# Designing a minibinder for a Streptomyces SCP2 domain-containing protein

Target sequence: MAGLPFELDTEVALHLVDAFLSACGDPDARKFLSPLFSEVPRGGQTLCFRSAEEPAGGFSSWLITCAPDGVQVTRNLPTTSVADATVVAAPSDLLLVVKGRLRPEKPRMTVLGSRPLLDLWLSHAIA

Starting binder, 63 residues: LNSFLRKLVKLIRRVFKGDPELMKAAYDYIDDVLKKHNFKGRSAYETFDKLFDAFIEFLARNR

In silico complex, binder last:
């Protein structure tokens, strides 16, 4: 990533976020992701990824329920959505955070709530 | 692995809709990465994760 201009079009970046998170929520991913959350309460903890920019079409926010049995993904949650941790970032930064290649830190992006939960998510990025 | 790769193929098609030359270049790049990097012993999820990284890099180069 260093040395590359990394600014994707908003629509493209958010399609990539959705595609990756959809794969994470796939039953076939469960055995690889569930160990990350083995210490999380059985009811799960929630992690919200939200784009600072709205796309013309498609999704702009995702709620990830992280539990010992894997993850579940919910898209475009209403404003009443409450999460244990929240990241709001520009689309390309959000993609990198979701992929575990960029740590969610202020002031580059909005980071709220549980840092331990965010750190668990980031640990899926092996090496 | 097949369910994850299907998702990646679908994504490539969506991103490069209407540009078959770039679509083919993307497929060829991903295939080359899969062949040149030793994914032996990696899970289907880990392989998918790294191929997804490769696609992101392809997009950054060809936007």
């Amino acid at each position: 990533m260093a040395g590359l201009p990394f600014e994707l079009d908003t629509e493209v970046a958010l399609h990539l976020v959705d595609a990756f998170l959809s794969a994470c929520g796939d039953p076939d991913a469960r055995k690889f992701l569930s160990p990350l959350f083995s210490e999380v309460p059985r009811g799960g903890q929630t992690l919200c990824f939200r784009s600072a920019e709205e796309p013309a079409g498609g999704f702009s926010s995702w709620l990830i329920t992280c539990a010992p049995d894997g993850v579940q993904v919910t898209r475009n949650l209403p404003t009443t959505s409450v999460a244990d941790a929240t990241v709001v970032a520009a689309p390309s930064d959000l993609l990198l955070v979701v992929k575990g290649r960029l740590r969610p830190e202020k002031p580059r992006m909005t980071v709220l709530g549980s840092r331990p939960l965010l750190d668990l998510w980031l640990s899926h990025a092996i090496a | 692995l097949n369910s994850f790769l299907r998702k990646l193929v679908k994504l490539i098609r969506r991103v490069f809709k209407g540009d078959p030359e770039l679509m083919k270049a993307a497929y060829d790049y991903i295939d080359d990465v899969l062949k040149k990097h030793n994914f032996k012993g990696r899970s289907a999820y880990e392989t998918f994760d790294k191929l997804f990284d490769a696609f992101i890099e392809f997009l950054a180069r060809n936007r």

The target site has a nonpolar stretch (L16, A19, F20, A23, F32), bordered by acidic D26 and D28 and basic K99 and R101. The binder meets it with helices 1 and 3.

All structures and outcomes here are computed; no affinity is measured. Each step makes changes to the parent sequence, the best design so far. Residues belong to the binder unless marked as the target's.

## The two contact helices

Problem: Step 1 combines E46R, F48N and I56Y in helix 3. How does it rank?

Solution: It ranks far worse. N48 only grazes target A23, whereas F48 covers target F20 and A23. R46 moves from target I126 to F32, and Y56 trades target K99 for M1 and L8. Lost nonpolar cover is a plausible cause, though no change is isolated.

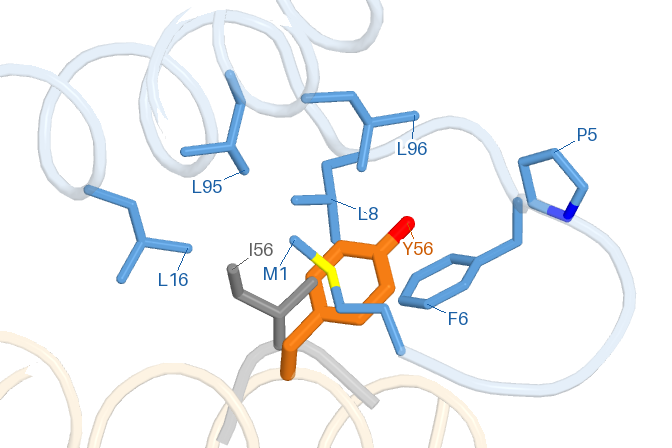
I56Y near target M1, F6, L8 and L95, with the old side chain gray, the new one orange and target residues blue. Here and below, any dashes link polar atoms that lie close in one sampled model; only those that persist from model to model count as bonds in the text.

Problem: What do S3Y, F4K and R14Q do in helix 1?

Solution: Together they bring a large predicted loss. K4 forms salt bridges with target D26 and D28 but gives up the ring's contact with target A23 and A29. Y3 shifts its hydrogen bond from target D28 to D26, and Q14 nearly leaves target H15. The new charge pairs apparently cannot compensate.

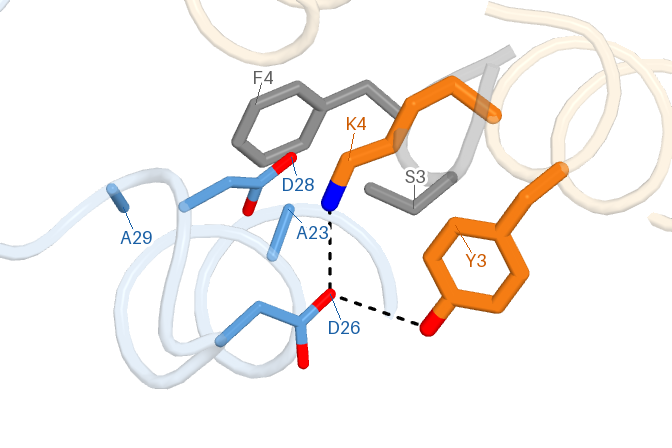
F4K and S3Y beside target A23, D26, D28 and A29.

Problem: How does F52H, in helix 3, fare?

Solution: It ranks better and becomes the parent sequence. Like phenylalanine, histidine lies against target L16, F20 and K99, though it loses A19. It adds hydrogen bonds to target K99 and the L16 backbone. A ring with polar nitrogens seems to suit this boundary between nonpolar and charged surface.

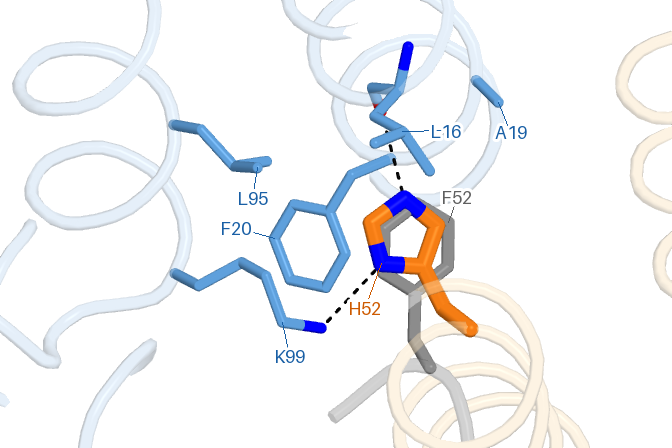
F52H among target L16, A19, F20 and K99.

Problem: What follows from shortening a helix 3 acid with E57D?

Solution: The change is predicted to destabilize the complex greatly. E57 has no lasting target contact, while D57 pairs with target R101. Elsewhere, S3 loses its hydrogen bonds to target D26 and D28. The local contacts do not explain the loss.

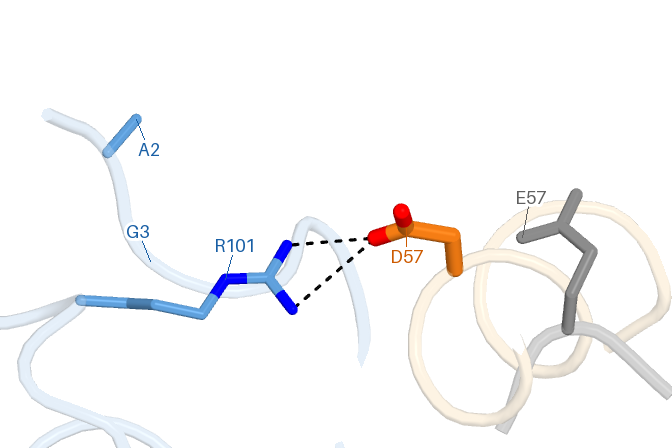
E57D near target R101.

Problem: How does helix 1 respond to L11R?

Solution: The design ranks far worse. Arginine keeps target H15 and A19 and gains a salt bridge to target D18, but loses leucine's contact with target L16. That nonpolar fit may matter more than the charge pair.

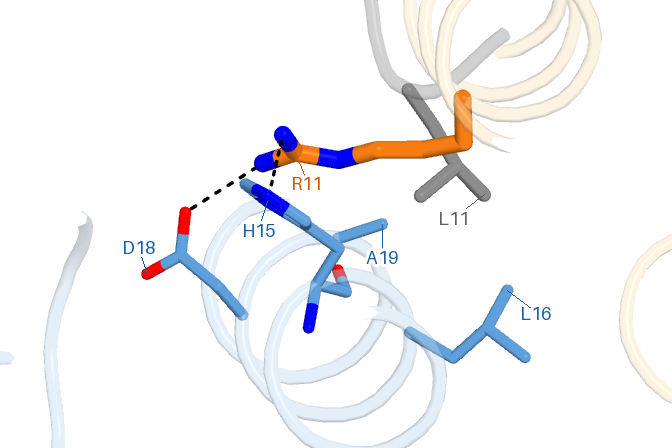
L11R beside target H15, L16, D18 and A19.

Problem: What happens with F48M in helix 3?

Solution: A large predicted loss follows. Methionine still reaches target F20 and A23 but no longer A19. A flexible chain probably covers this patch less well than a flat ring.

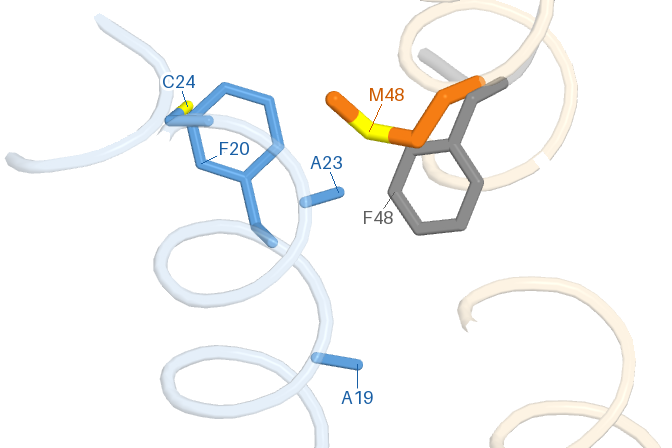
F48M against target A19, F20 and A23.

## The charged borders and nearby core

Problem: How do S3R and R14K in helix 1 fare with K24R in helix 2?

Solution: The ranking is essentially unchanged, and the parent sequence stays. R3 replaces hydrogen bonds to target D26 and D28 with salt bridges, while K14 keeps target H15 but loses the bridge to target D18. Position 24 stays out of steady contact. The effects may cancel, or each may be small.

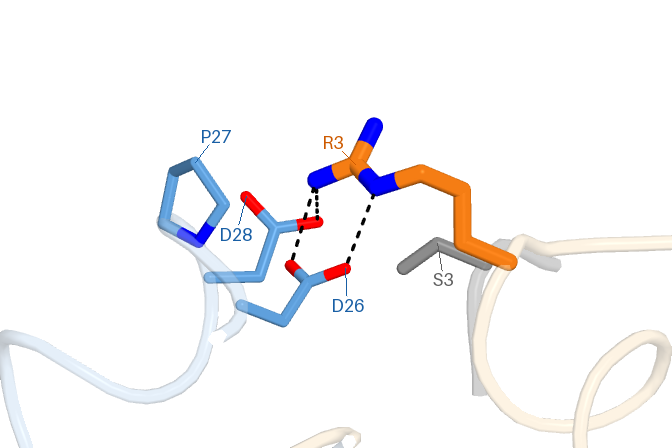
S3R beside target D26 and D28.

Problem: What does removing a helix 3 side chain with D53G do?

Solution: It ranks worse. D53 touches target M1 and pairs with target K99 and R101, whereas glycine only brushes M1 and K99. The lost salt bridges likely matter, and glycine may also loosen the helix.

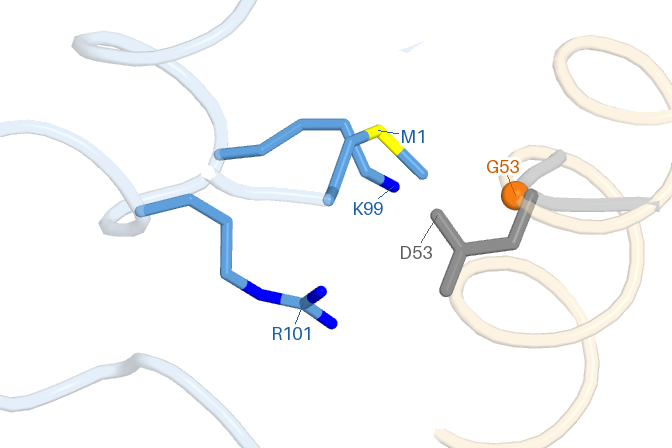
D53G near target M1, K99 and R101.

Problem: What is predicted for L11H, H52I and D53K together?

Solution: They strongly destabilize the modelled complex, and the binder shifts. H11 slides from target L16 and A19 toward target E11 and V12. I52 keeps histidine's nonpolar contacts without its hydrogen bonds, and K53 puts a positive charge beside target K99 in place of salt bridges. Any of these could contribute.

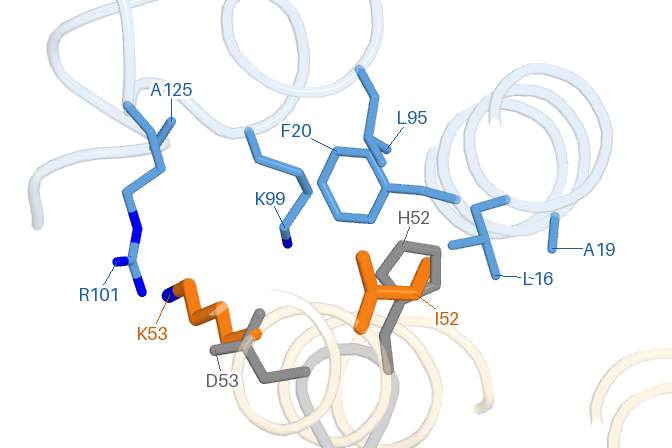
H52I and D53K near target L16, F20, K99 and R101.

Problem: How does H52L rank on its own?

Solution: It ranks far worse. Leucine retains only target F20, losing contact and hydrogen bonds with target L16 and K99. Both ring shape and polarity appear useful here.

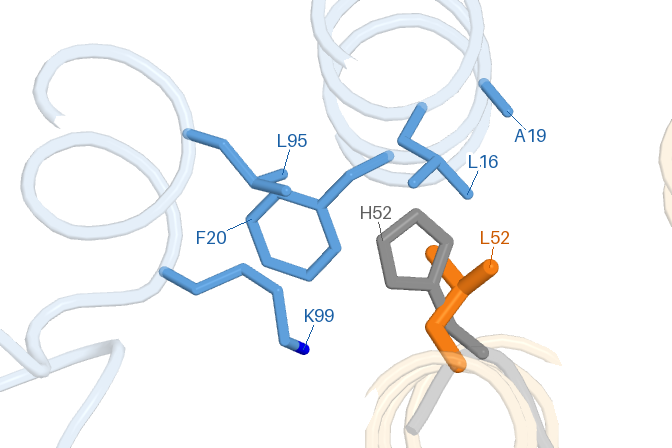
H52L among target L16, F20 and K99.

## The nonpolar face

Problem: What comes of Y45Q, D53P and L59Y in helix 3?

Solution: The predicted loss is large, and no reliable binding arrangement emerges, so new contacts cannot be read. In the parent sequence, Y45 rests against target C24, A29, F32, L33 and H124, D53 supplies salt bridges, and L59 meets target L8 and L16. Proline may also distort the helix.

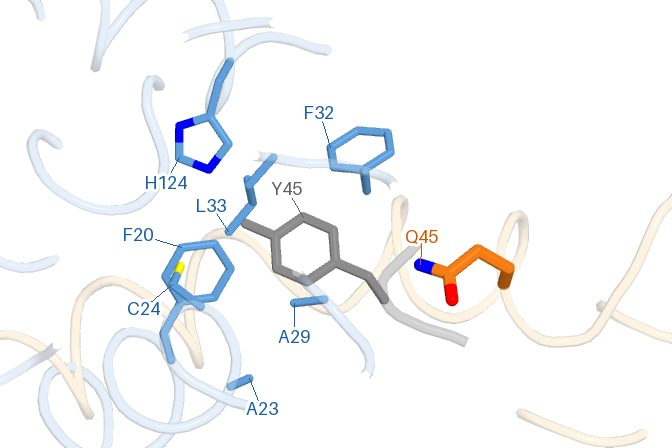
Y45Q laid onto the parent's pose, near target C24, A29, F32, L33 and H124.

Problem: How do E46R, F48N and F55Y fare in helix 3?

Solution: They rank far worse, and the binder moves. R46 leaves target F32 to hydrogen-bond with the backbone of target H124 and A127, while Y55 keeps target L16. N48 loses target A19 and F20 and hardly reaches A23. Given F48M, the missing ring is a likely contributor.

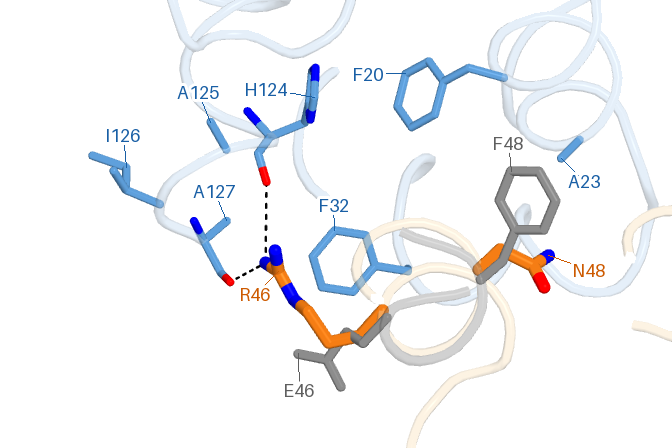
F48N and E46R near target F20, A23, F32, H124 and A127.

Problem: What does Y45S do alone?

Solution: It causes a large predicted loss, leaving the binder's placement uncertain. Serine is probably too small to fill tyrosine's space among target C24, A29, F32 and L33, which suggests that this position is an anchor.

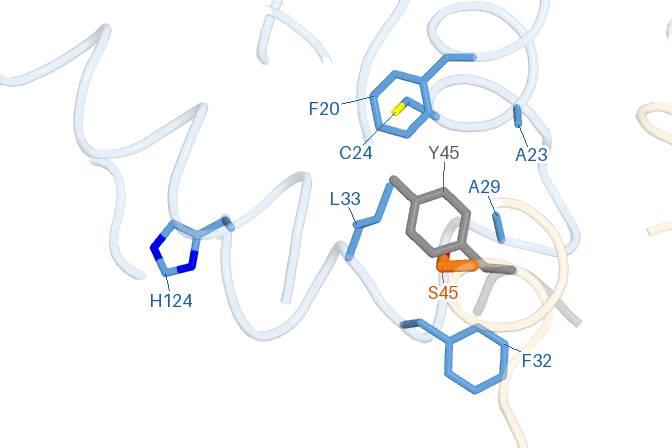
Y45S near target C24, A29, F32, L33 and H124.

Problem: What is the effect of F48V?

Solution: Valine ranks far worse. It keeps target A23 but loses A19 and F20. As with methionine, being nonpolar seems insufficient without the ring's breadth.

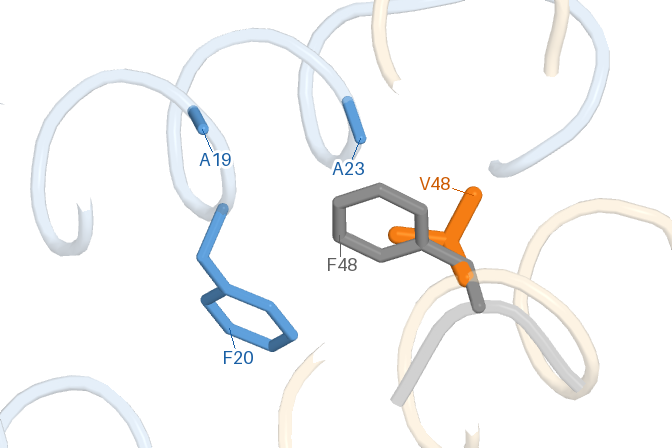
F48V beside target A19, F20 and A23.

Problem: How does L11F fare in helix 1?

Solution: It is predicted to destabilize the complex severely, with no dependable pose. Leucine fits against target H15, L16 and A19. A ring may be too bulky there, though no contacts are available to confirm it.

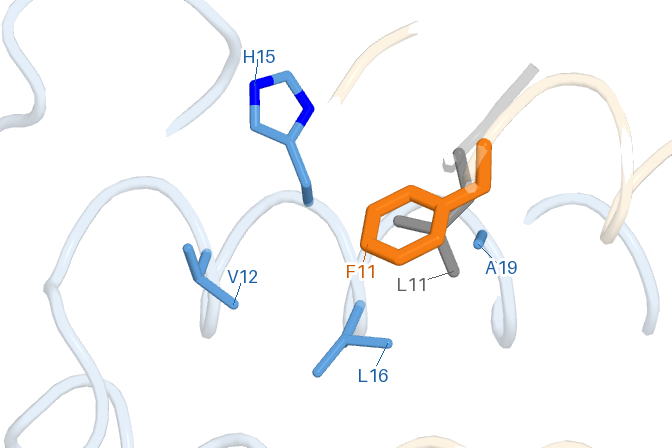
L11F near target H15, L16 and A19.

Problem: What do F4L in helix 1, Y45F in helix 3 and R63Q at the C-terminus do?

Solution: They give a predicted gain and become the parent sequence. F45 loses target H124, including the hydrogen bond, but keeps target C24, A29, F32 and L33 and adds F20. L4 retains target A23, D26 and D28 while releasing A29, and Q63 moves from target E7 to F6. The backbone of L1 gains a hydrogen bond to target D28. Better nonpolar fit may help, but no single change can take the credit.

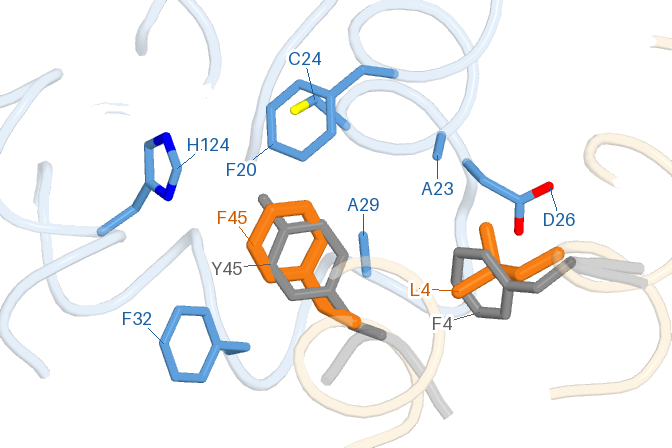
Y45F and F4L near target F20, A23, C24, D26, A29 and F32.

Problem: How do D49Y, H52D and Q63W rank?

Solution: Far worse than the parent sequence. Y49 gains hydrogen bonds to target H124 but loses aspartate's salt bridges to target K99 and R101. D52 pairs with target K99 while abandoning target L16 and F20, and W63 leaves target F6, scarcely reaching D9. The new polar contacts seem a poor exchange, though the changes are not separated.

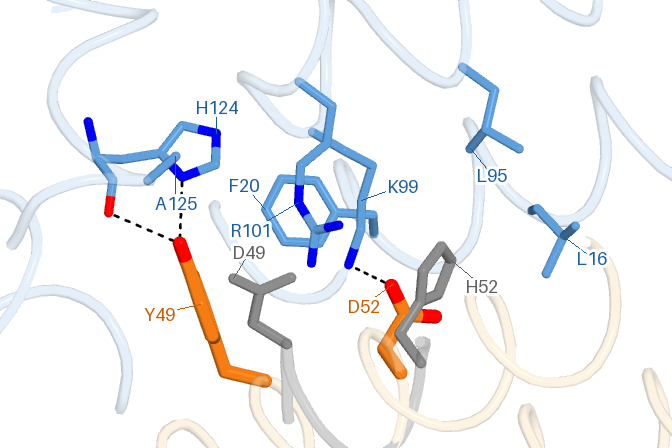
D49Y and H52D near target L16, F20, K99, R101 and H124.

## What this target wants

The best design carries F4L, Y45F, F52H and R63Q. It ranks far better than the start, with a confidently predicted interface.

Final sequence: LNSLLRKLVKLIRRVFKGDPELMKAAYDYIDDVLKKHNFKGRSAFETFDKLHDAFIEFLARNQ

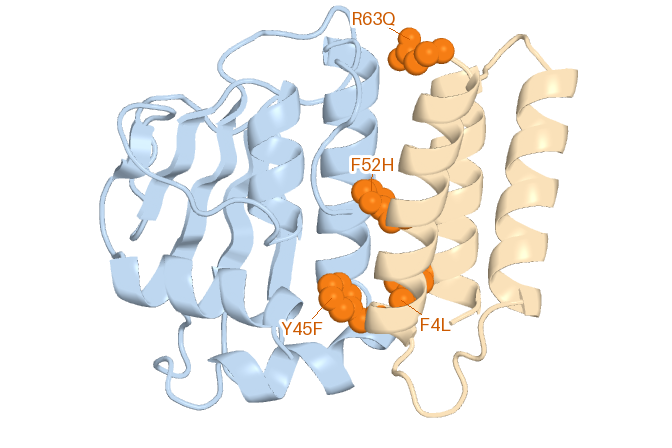
The final complex, with the target pale blue, the binder pale orange and the side chains that differ from the start as orange spheres.

The predictions favor aromatic rings at binder positions 45 and 48, covering the target surface around F20, A23 and F32. They favor histidine at 52, bridging target L16 and K99, and leucine at 11, against target H15, L16 and A19. Aspartate at 53 suits target K99 and R101. Aspartate at 49 and a nonpolar residue at 4 also appear useful, though that evidence comes from combined changes.

The predictions argue against serine at 45, nonaromatic replacements at 48, leucine at 52, arginine or phenylalanine at 11, glycine at 53 and aspartate at 57. An added salt bridge alone is no sign of a predicted gain, especially when it costs nonpolar contact.